# Editing a nanobody against a bacterial response regulatory domain-containing protein

The target was a bacterial response regulatory domain-containing protein, possibly just one domain of it.

Target sequence: MGERIGERIKVLLVEDDGDSRELLAELLELDFEVITAADGVAGLRAFEDDHPDVVVTDESLPGMCGTALAQEVKSRQPKAGVVLVSGYSNVDSGYCDVVLRKPIDVERLSAVVGSLGEAARH

Starting nanobody, numbered sequentially rather than by an antibody scheme: EVQLVESGGGLVQPGGSLTLSCAASGFTLDLYFTAWYRQAPGKKRELVAGIFASGRTASMDSVKGRFTISRDNAKNSVYLQMNSLRAEDTAVYYCAAVSSGPGLGLYWGQGTLVTVSS

Predicted complex (target, then binder):
Amino acid sequence: MGERIGERIKVLLVEDDGDSRELLAELLELDFEVITAADGVAGLRAFEDDHPDVVVTDESLPGMCGTALAQEVKSRQPKAGVVLVSGYSNVDSGYCDVVLRKPIDVERLSAVVGSLGEAARH
Amino acid sequence: EVQLVESGGGLVQPGGSLTLSCAASGFTLDLYFTAWYRQAPGKKRELVAGIFASGRTASMDSVKGRFTISRDNAKNSVYLQMNSLRAEDTAVYYCAAVSSGPGLGLYWGQGTLVTVSS
């Protein structure tokens, strides 16, 4: 973490739809370093291997769902930011720092990721 | 009914400058994330620069400092000012707007060719 001063905030994007994953990763790459995973298990492994500052996860993932992933991430690194993207207006998760509703507002997502990433690095 | 029309492409020498224009109809550009993409022969289409609804801009490292995206709300148009052009900037340039509906999607223009050659 401290050795990355001057590097872009690193974001792990976990999204099972390939087209959505590619598009959203490209948009986030305007501001951040982005790594991706197609499911929660792969997402957790990427988190452990690459130590991203922020995790952006869809709630509905095959296998390990987004809220379970958030719990695992926080247990390993409480400072890591977690953004949950959900189609449900009443999702309640104490493991997520921010819950964003679909349809995704790219500008708000980028702002939230930036804020959480800065907080994770201090 | 949504249309994006690019213009301004052409032949330019290395080190030269060019301004691309993208005129939108059927929707208001300042409500969406709008971007320029490019596709060189035999290569995957890549994002170049984008402008958010707020007016904030960002560009990919490969063009940072050389290309500037801007928007004119009165003309419902987005521009890409390209300076210090290089041979590797040769590509078809596309204007795109990101849908904020139920799923993410892009609306594309027809593209305008930029050739950087001696």

All structures and outcomes below are a model's predictions, and none was measured in the lab.

## 1. G101S/L106Y

Our model estimated that G101S/L106Y diminished binding relative to the starting nanobody, the first template. Both positions are in CDR3, where G101 had grazed target P103 and L106 had rested against target L23. The mutant could not be placed reliably, so its contacts are unknown. A larger, more polar tyrosine may have suited that leucine contact poorly, or the loop may have missed glycine's flexibility.

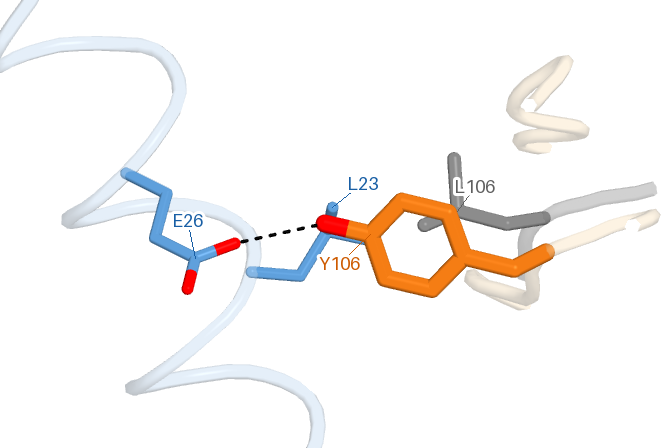
Binder edit L106Y near target L23 and E26, with the old side chain gray, the new one orange and target residues blue. Dashes in these pictures mark polar contacts in a single prediction; a bond that most other predictions lack is treated as absent in the text.

## 2. A53H/S54R/A58Y

With A53H/S54R/A58Y, the nanobody was predicted to grip the target worse. In the template's CDR2, A53 lay at the edge of target E107, S54 hydrogen-bonded to that glutamate, including through the backbone, and A58 sat against target L30. No dependable binding mode emerged for the mutant. Every edit enlarged a small residue, so crowding is a plausible cause.

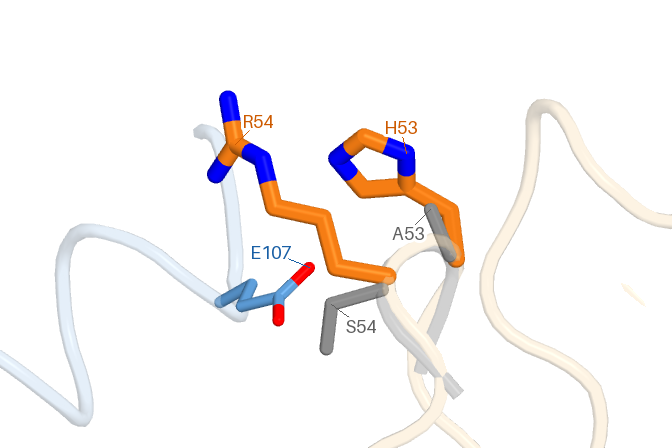
Binder edits S54R and A53H beside target E107, with the mutant laid onto the template's pose.

## 3. F52I/L104F

Predicted affinity after F52I/L104F was sharply reduced. F52 in CDR2 had covered target V106 and E107, while L104 in CDR3 had nestled against target L23 and L24. The model found no convincing placement for the mutant. Both replacements were still hydrophobic, which suggests that shape mattered at one or both sites.

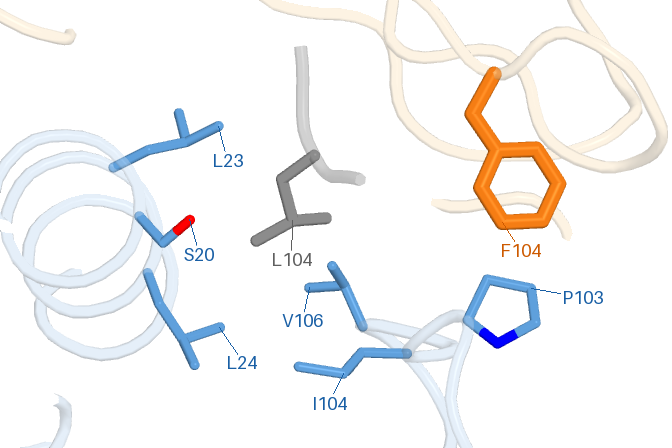
Binder edit L104F, overlaid on the template's pose, among target S20, L23, L24 and V106.

## 4. S100E/G103K

The model estimated that S100E/G103K boosted binding. In CDR3, G103 had made no lasting contact, whereas K103 formed a salt bridge with D17 in a target loop. S100 had brushed target P103, and E100 found no steady partner. Elsewhere, framework L47 gained packing against target L27, and binder A53 gained a backbone hydrogen bond to target E107.

A long, positive side chain reaching an aspartate is the simplest explanation, although the edits were not tested apart. This mutant became the template.

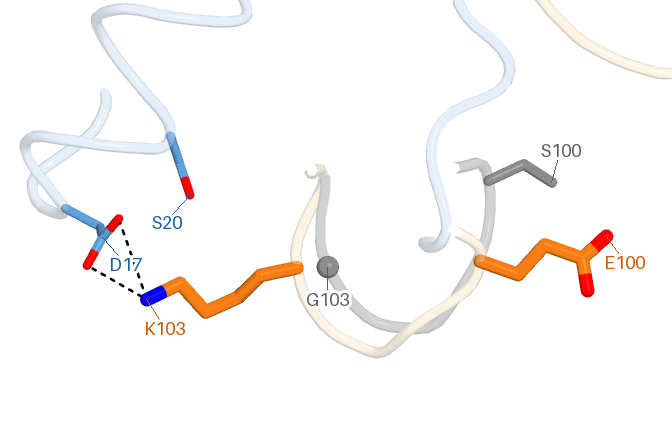
Binder edits S100E and G103K with target D17 and S20.

## 5. S59N/L106F

With S59N/L106F, the modelled grip was far worse than the new template's. S59 in CDR2 had only skimmed target L30, and L106 in CDR3 had leaned on target L23. The mutant's position was too uncertain to read contacts from. A rigid ring may have fitted less well than leucine, but the asparagine could also have contributed.

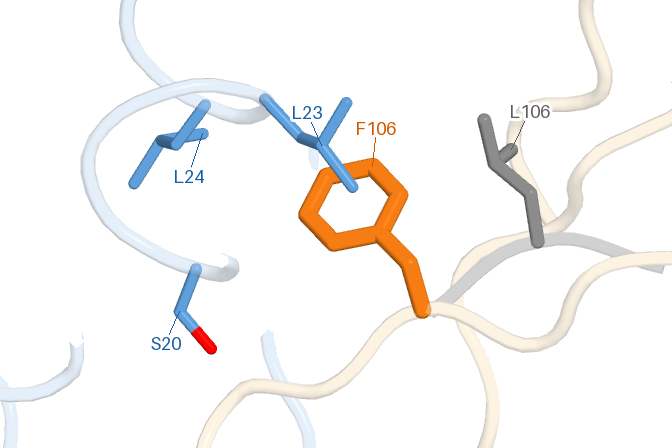
Binder edit L106F near target S20, L23 and L24.

## 6. R56K/P102K

Computed affinity after R56K/P102K fell steeply. R56 in CDR2 had formed a salt bridge with target D31, and the binder's P102 in CDR3 had lightly touched the target's K102. No trustworthy complex was obtained. Lysine keeps arginine's charge but lacks its reach and its broad hydrogen-bonding head. The other edit removed a backbone constraint and may have put like charges close together, so either could have hurt.

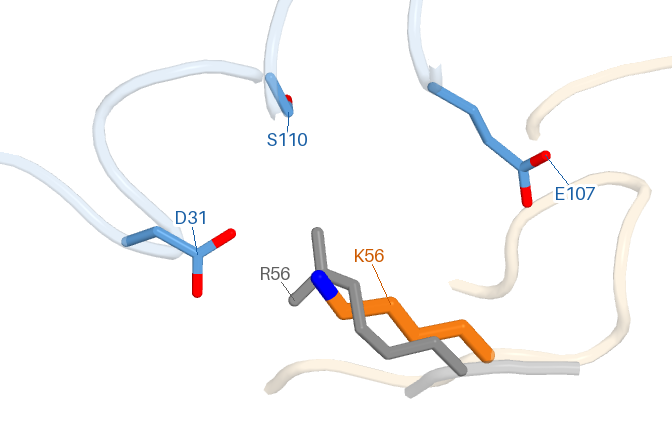
Binder edit R56K with target D31, E107 and S110.

## 7. S59Y/S99T/L106F

Our model estimated that S59Y/S99T/L106F weakened binding. Y59 in CDR2 stayed marginal to target L30, and T99 in CDR3 just reached target P103, where serine had made no steady contact. F106 spread over target S20, L23 and L24, whereas leucine had engaged only L23.

The whole nanobody also shifted. Its F33 traded target L30 for V106, and its Y37 packed against target L23 and hydrogen-bonded to that residue's backbone. Binder A53 and S54 lost their backbone hydrogen bonds to target E107, so the extra packing apparently did not pay for unseating CDR2.

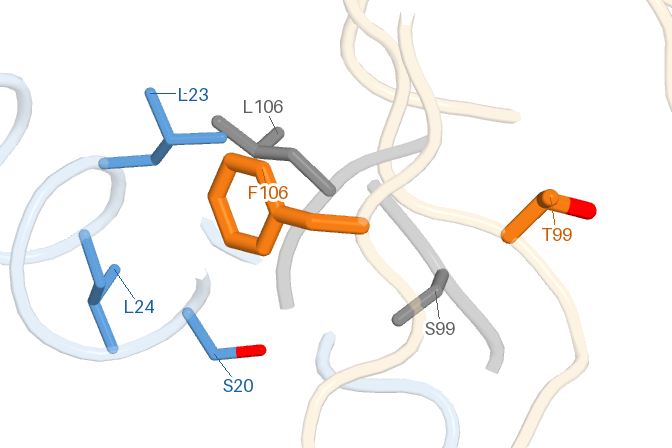
Binder edits L106F and S99T near target S20, L23 and L24, with the template laid onto the new pose.

## 8. F52Y/G105T

With F52Y/G105T, the nanobody was expected to grip the target better. Y52 in CDR2 kept phenylalanine's packing against target V106 and E107 and added a hydrogen bond to target D31. In CDR3, G105 had grazed target L23, while T105 had no persistent contact.

Tyrosine suits a site where a hydrophobic surface adjoins a carboxylate, since it keeps the ring and adds a donor. That is the likelier source of the gain, though T105 may have influenced the loop. Both edits were carried into the template.

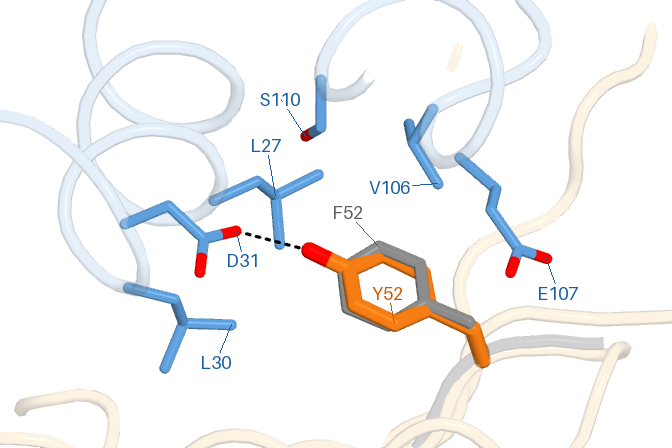
Binder edit F52Y among target L27, L30, D31, V106, E107 and S110.

## 9. Y52G/S54R

Predicted affinity after Y52G/S54R was greatly reduced. Without the ring, binder position 52 lost its packing and its hydrogen bond to target D31, keeping only a faint touch on target E107. Its CDR2 neighbour R54 retained the backbone hydrogen bond to E107, lay against that residue and formed salt bridges with target D105 and E107. Binder R56 also gained packing and a backbone hydrogen bond at E107.

However, framework M60 came off target E29 and L30, and binder L104 left target V106. Charge pairs seem to have been a poor substitute for the lost packing.

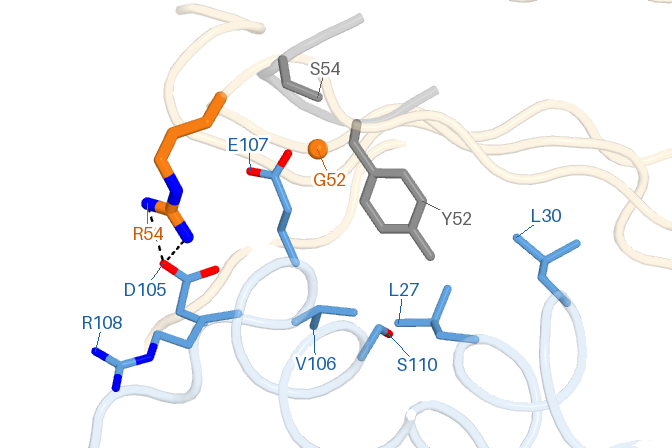
Binder edits S54R and Y52G with target L27, L30, D105, V106 and E107.

## 10. A58G/E100S/L104I

The model estimated that A58G/E100S/L104I strengthened binding. In CDR2, A58 had pressed against target L30, which G58 hardly reached, and nearby R56 gained a hydrogen bond to target S110. In CDR3, I104 kept leucine's contacts with target L23 and L24 but exchanged V106 for S20. Position 100 returned to serine, brushing target P103 both before and after.

Isoleucine branches closer to the backbone and may have fitted this helix better, while glycine may have let CDR2 settle. Their shares could not be separated, and all three edits went into the template.

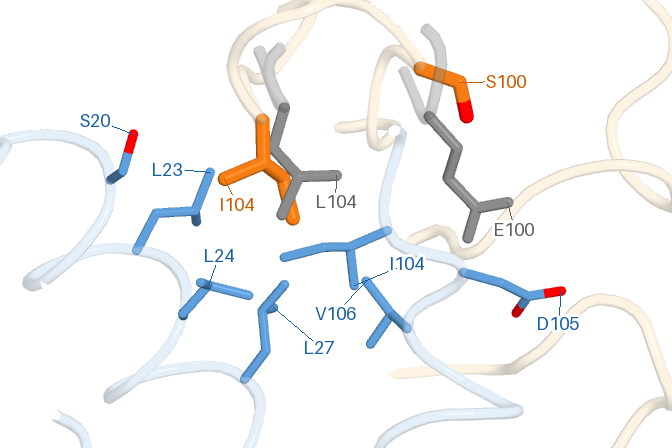
Binder edits L104I and E100S with target S20, L23, L24 and V106.

## 11. S54L/R56Y/S59I

With S54L/R56Y/S59I, all in CDR2, the predicted grip was much worse. L54 lay against target E107 and kept the backbone hydrogen bond, but lost the one made by serine's hydroxyl. Y56 merely grazed E107, giving up arginine's salt bridge to target D31 and hydrogen bond to target S110. I59, like serine, scarcely met target L30.

Binder Y52 picked up a hydrogen bond to S110, but stripping polar partners from this acidic patch probably cost much more.

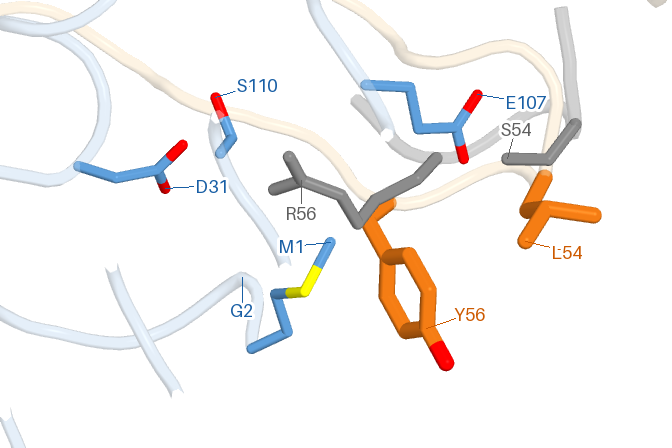
Binder edits R56Y and S54L near target D31, E107 and S110.

## 12. G58W/K103R/I104H

Modelled affinity after G58W/K103R/I104H dropped a long way. In the template, G58 bordered target L30, K103 paired with target D17, and I104 covered target S20, L23 and L24. The mutant had no reliable docking position. Tryptophan may have crowded CDR2, and histidine is a polar substitute against leucines. Arginine preserved the charge, and its own effect cannot be judged here.

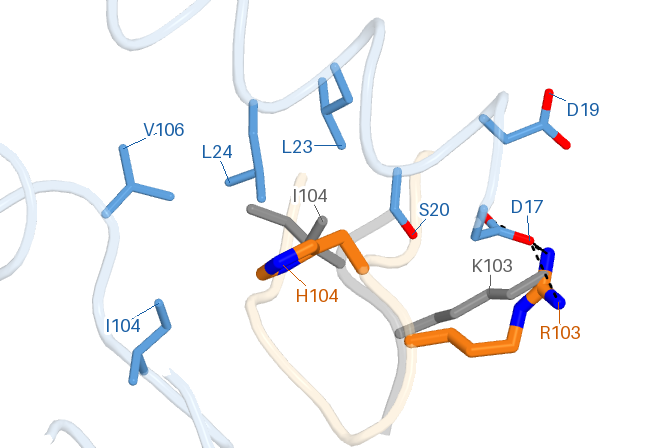
Binder edits I104H and K103R with target D17, S20, L23 and L24.

## 13. G58Q/T105L

Our model estimated that G58Q/T105L greatly diminished binding. Unlike glycine, Q58 in CDR2 made real contact with target L30 and hydrogen-bonded to target D31. L105 in CDR3 remained as peripheral to target L23 as threonine had been, and binder V98 gained packing against target L27.

Meanwhile, binder L47 lost target L27, R56 lost its hydrogen bond to target S110, and framework D61 lost a salt bridge with target R8. Making room for glutamine may have disturbed contacts worth more than its own.

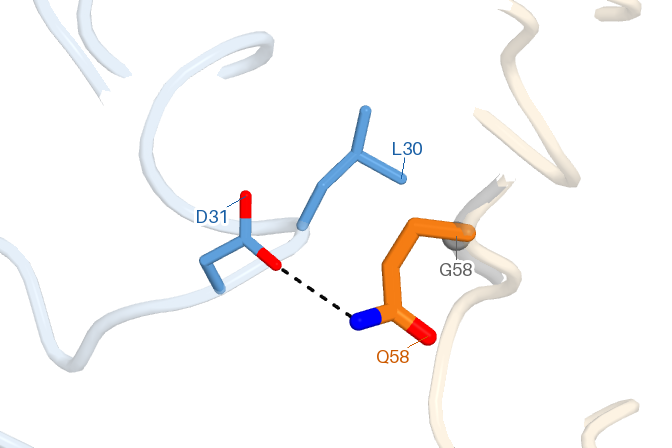
Binder edit G58Q beside target L30 and D31.

## 14. S59G/L106H

With S59G/L106H, the nanobody was predicted to hold the target far less well. Locally, little changed: position 59 in CDR2 still skimmed target L30, and position 106 in CDR3 still rested on target L23. Binder F33 and V98 gained packing against target V106 and L23, respectively, while L47 lost target L27 and Y52 lost its hydrogen bond to target D31.

Histidine may be a poorer partner for a leucine, and glycine may have loosened CDR2, but the contacts do not fully explain so large a drop.

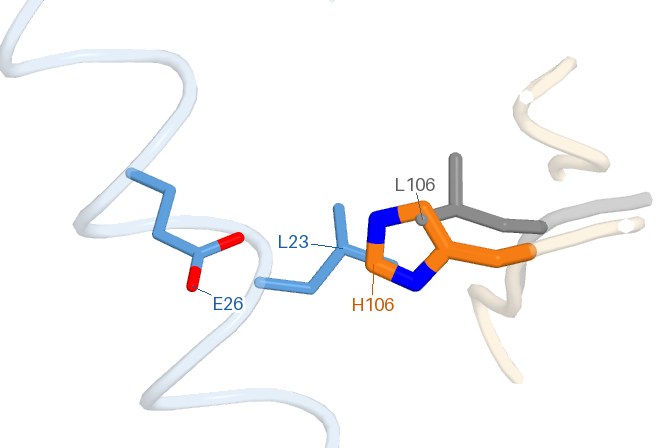
Binder edit L106H near target L23 and E26.

## 15. T57K/S100E/K103G

Expected affinity after T57K/S100E/K103G was reduced. Position 57 in CDR2 had no stable target contact before or after, and E100 in CDR3 gave up serine's light touch on target P103. G103 lost the salt bridge with target D17, and neighbouring I104 slipped off target S20.

S100E had also been part of mutant 4, which added the lysine and improved. Together, the results point to K103 as the useful residue, without strictly isolating it.

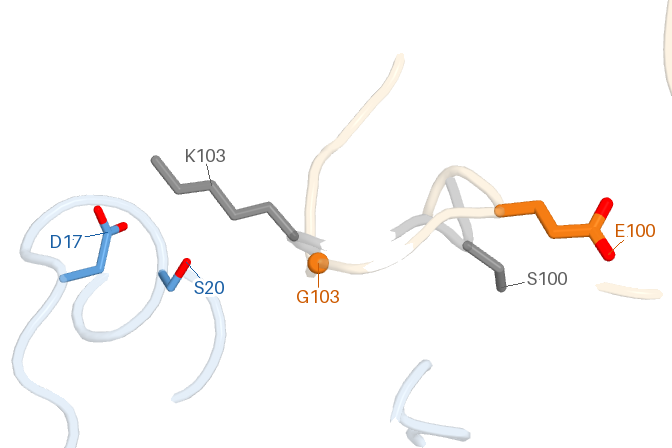
Binder edits K103G and S100E with target D17 and S20.

## 16. Y52E/L106M

The model estimated that Y52E/L106M severely weakened binding. Y52 in CDR2 had hydrogen-bonded to target D31 while covering target V106 and E107, and L106 in CDR3 had contacted target L23. The mutant could not be positioned with confidence. Replacing the ring with a negative charge between acidic residues was probably unfavorable, and the more flexible methionine may have added to the loss.

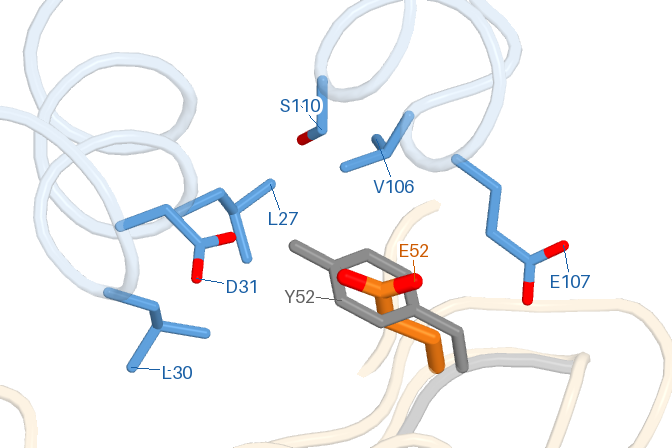
Binder edit Y52E among target D31, V106, E107 and S110.

## 17. G58A/I104L

With G58A/I104L, which restored two starting residues, the computed grip was worse. A58 in CDR2 again pressed on target L30, and binder R56 lost its hydrogen bond to target S110. In CDR3, L104 settled against target V106 instead of S20, L23 and L24.

Since S100 stayed in place, this supports G58, I104 or both as a source of the gain in mutant 10.

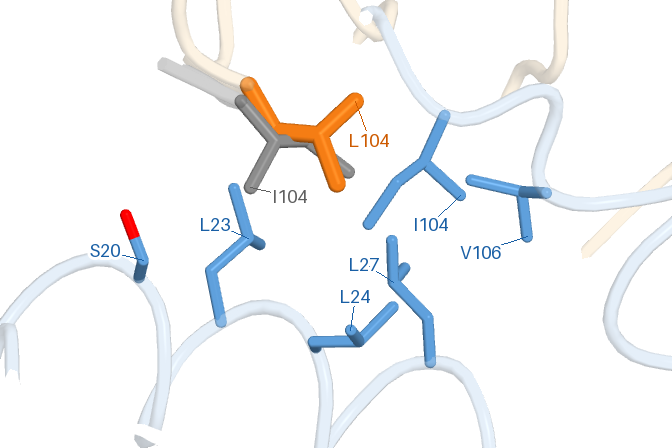
Binder edit I104L with target S20, L23, L24 and V106.

## The best design and what this target wants

Mutant 10 was the best overall, with far better predicted binding than the start. Its net edits were F52Y/A58G/G103K/L104I/G105T, and its interface was modelled with confidence.

Final sequence: EVQLVESGGGLVQPGGSLTLSCAASGFTLDLYFTAWYRQAPGKKRELVAGIYASGRTGSMDSVKGRFTISRDNAKNSVYLQMNSLRAEDTAVYYCAAVSSGPKITLYWGQGTLVTVSS

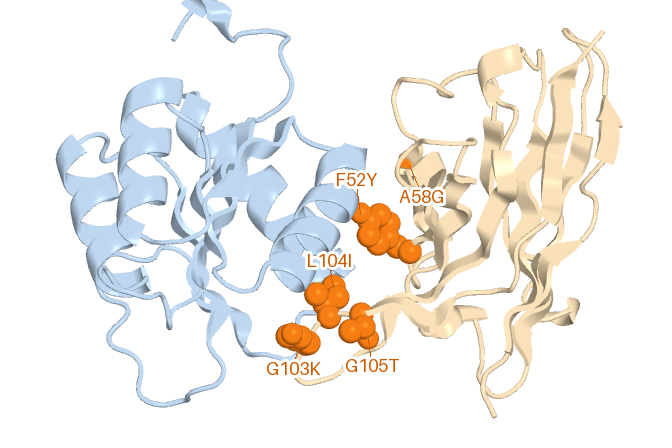
The whole final complex, with the target pale blue, the binder pale orange and side chains that differ from the start as orange spheres.

The predictions favor well-fitted hydrophobic side chains along the target helix bearing L23, L24, L27 and L30. Binder I104 and L106 covered the L23 end, F33 and L47 met L27 and L30, and M60 lay against E29 and L30.

Around that strip, they favor hydrogen-bond donors and positive charges facing the target's acidic residues. That means tyrosine at binder position 52 to cover V106 and E107 while reaching D31, serine at 54 for E107, arginine at 56 for D31 and S110, and lysine at 103 for D17. Framework Y37 and D61 paired with target E26 and R8, although, like F33, L47 and M60, they were never varied.

The predictions also favor keeping binder position 58 tiny, preferably glycine. They argue against removing the ring at 52, making 54 or 56 hydrophobic, putting rings at 104, or replacing leucine at 106 with an aromatic residue or methionine. These preferences are inferences, because every mutant combined edits. Several mutants gained local contacts while losing established ones and fared worse, so an edit is best judged across the whole interface.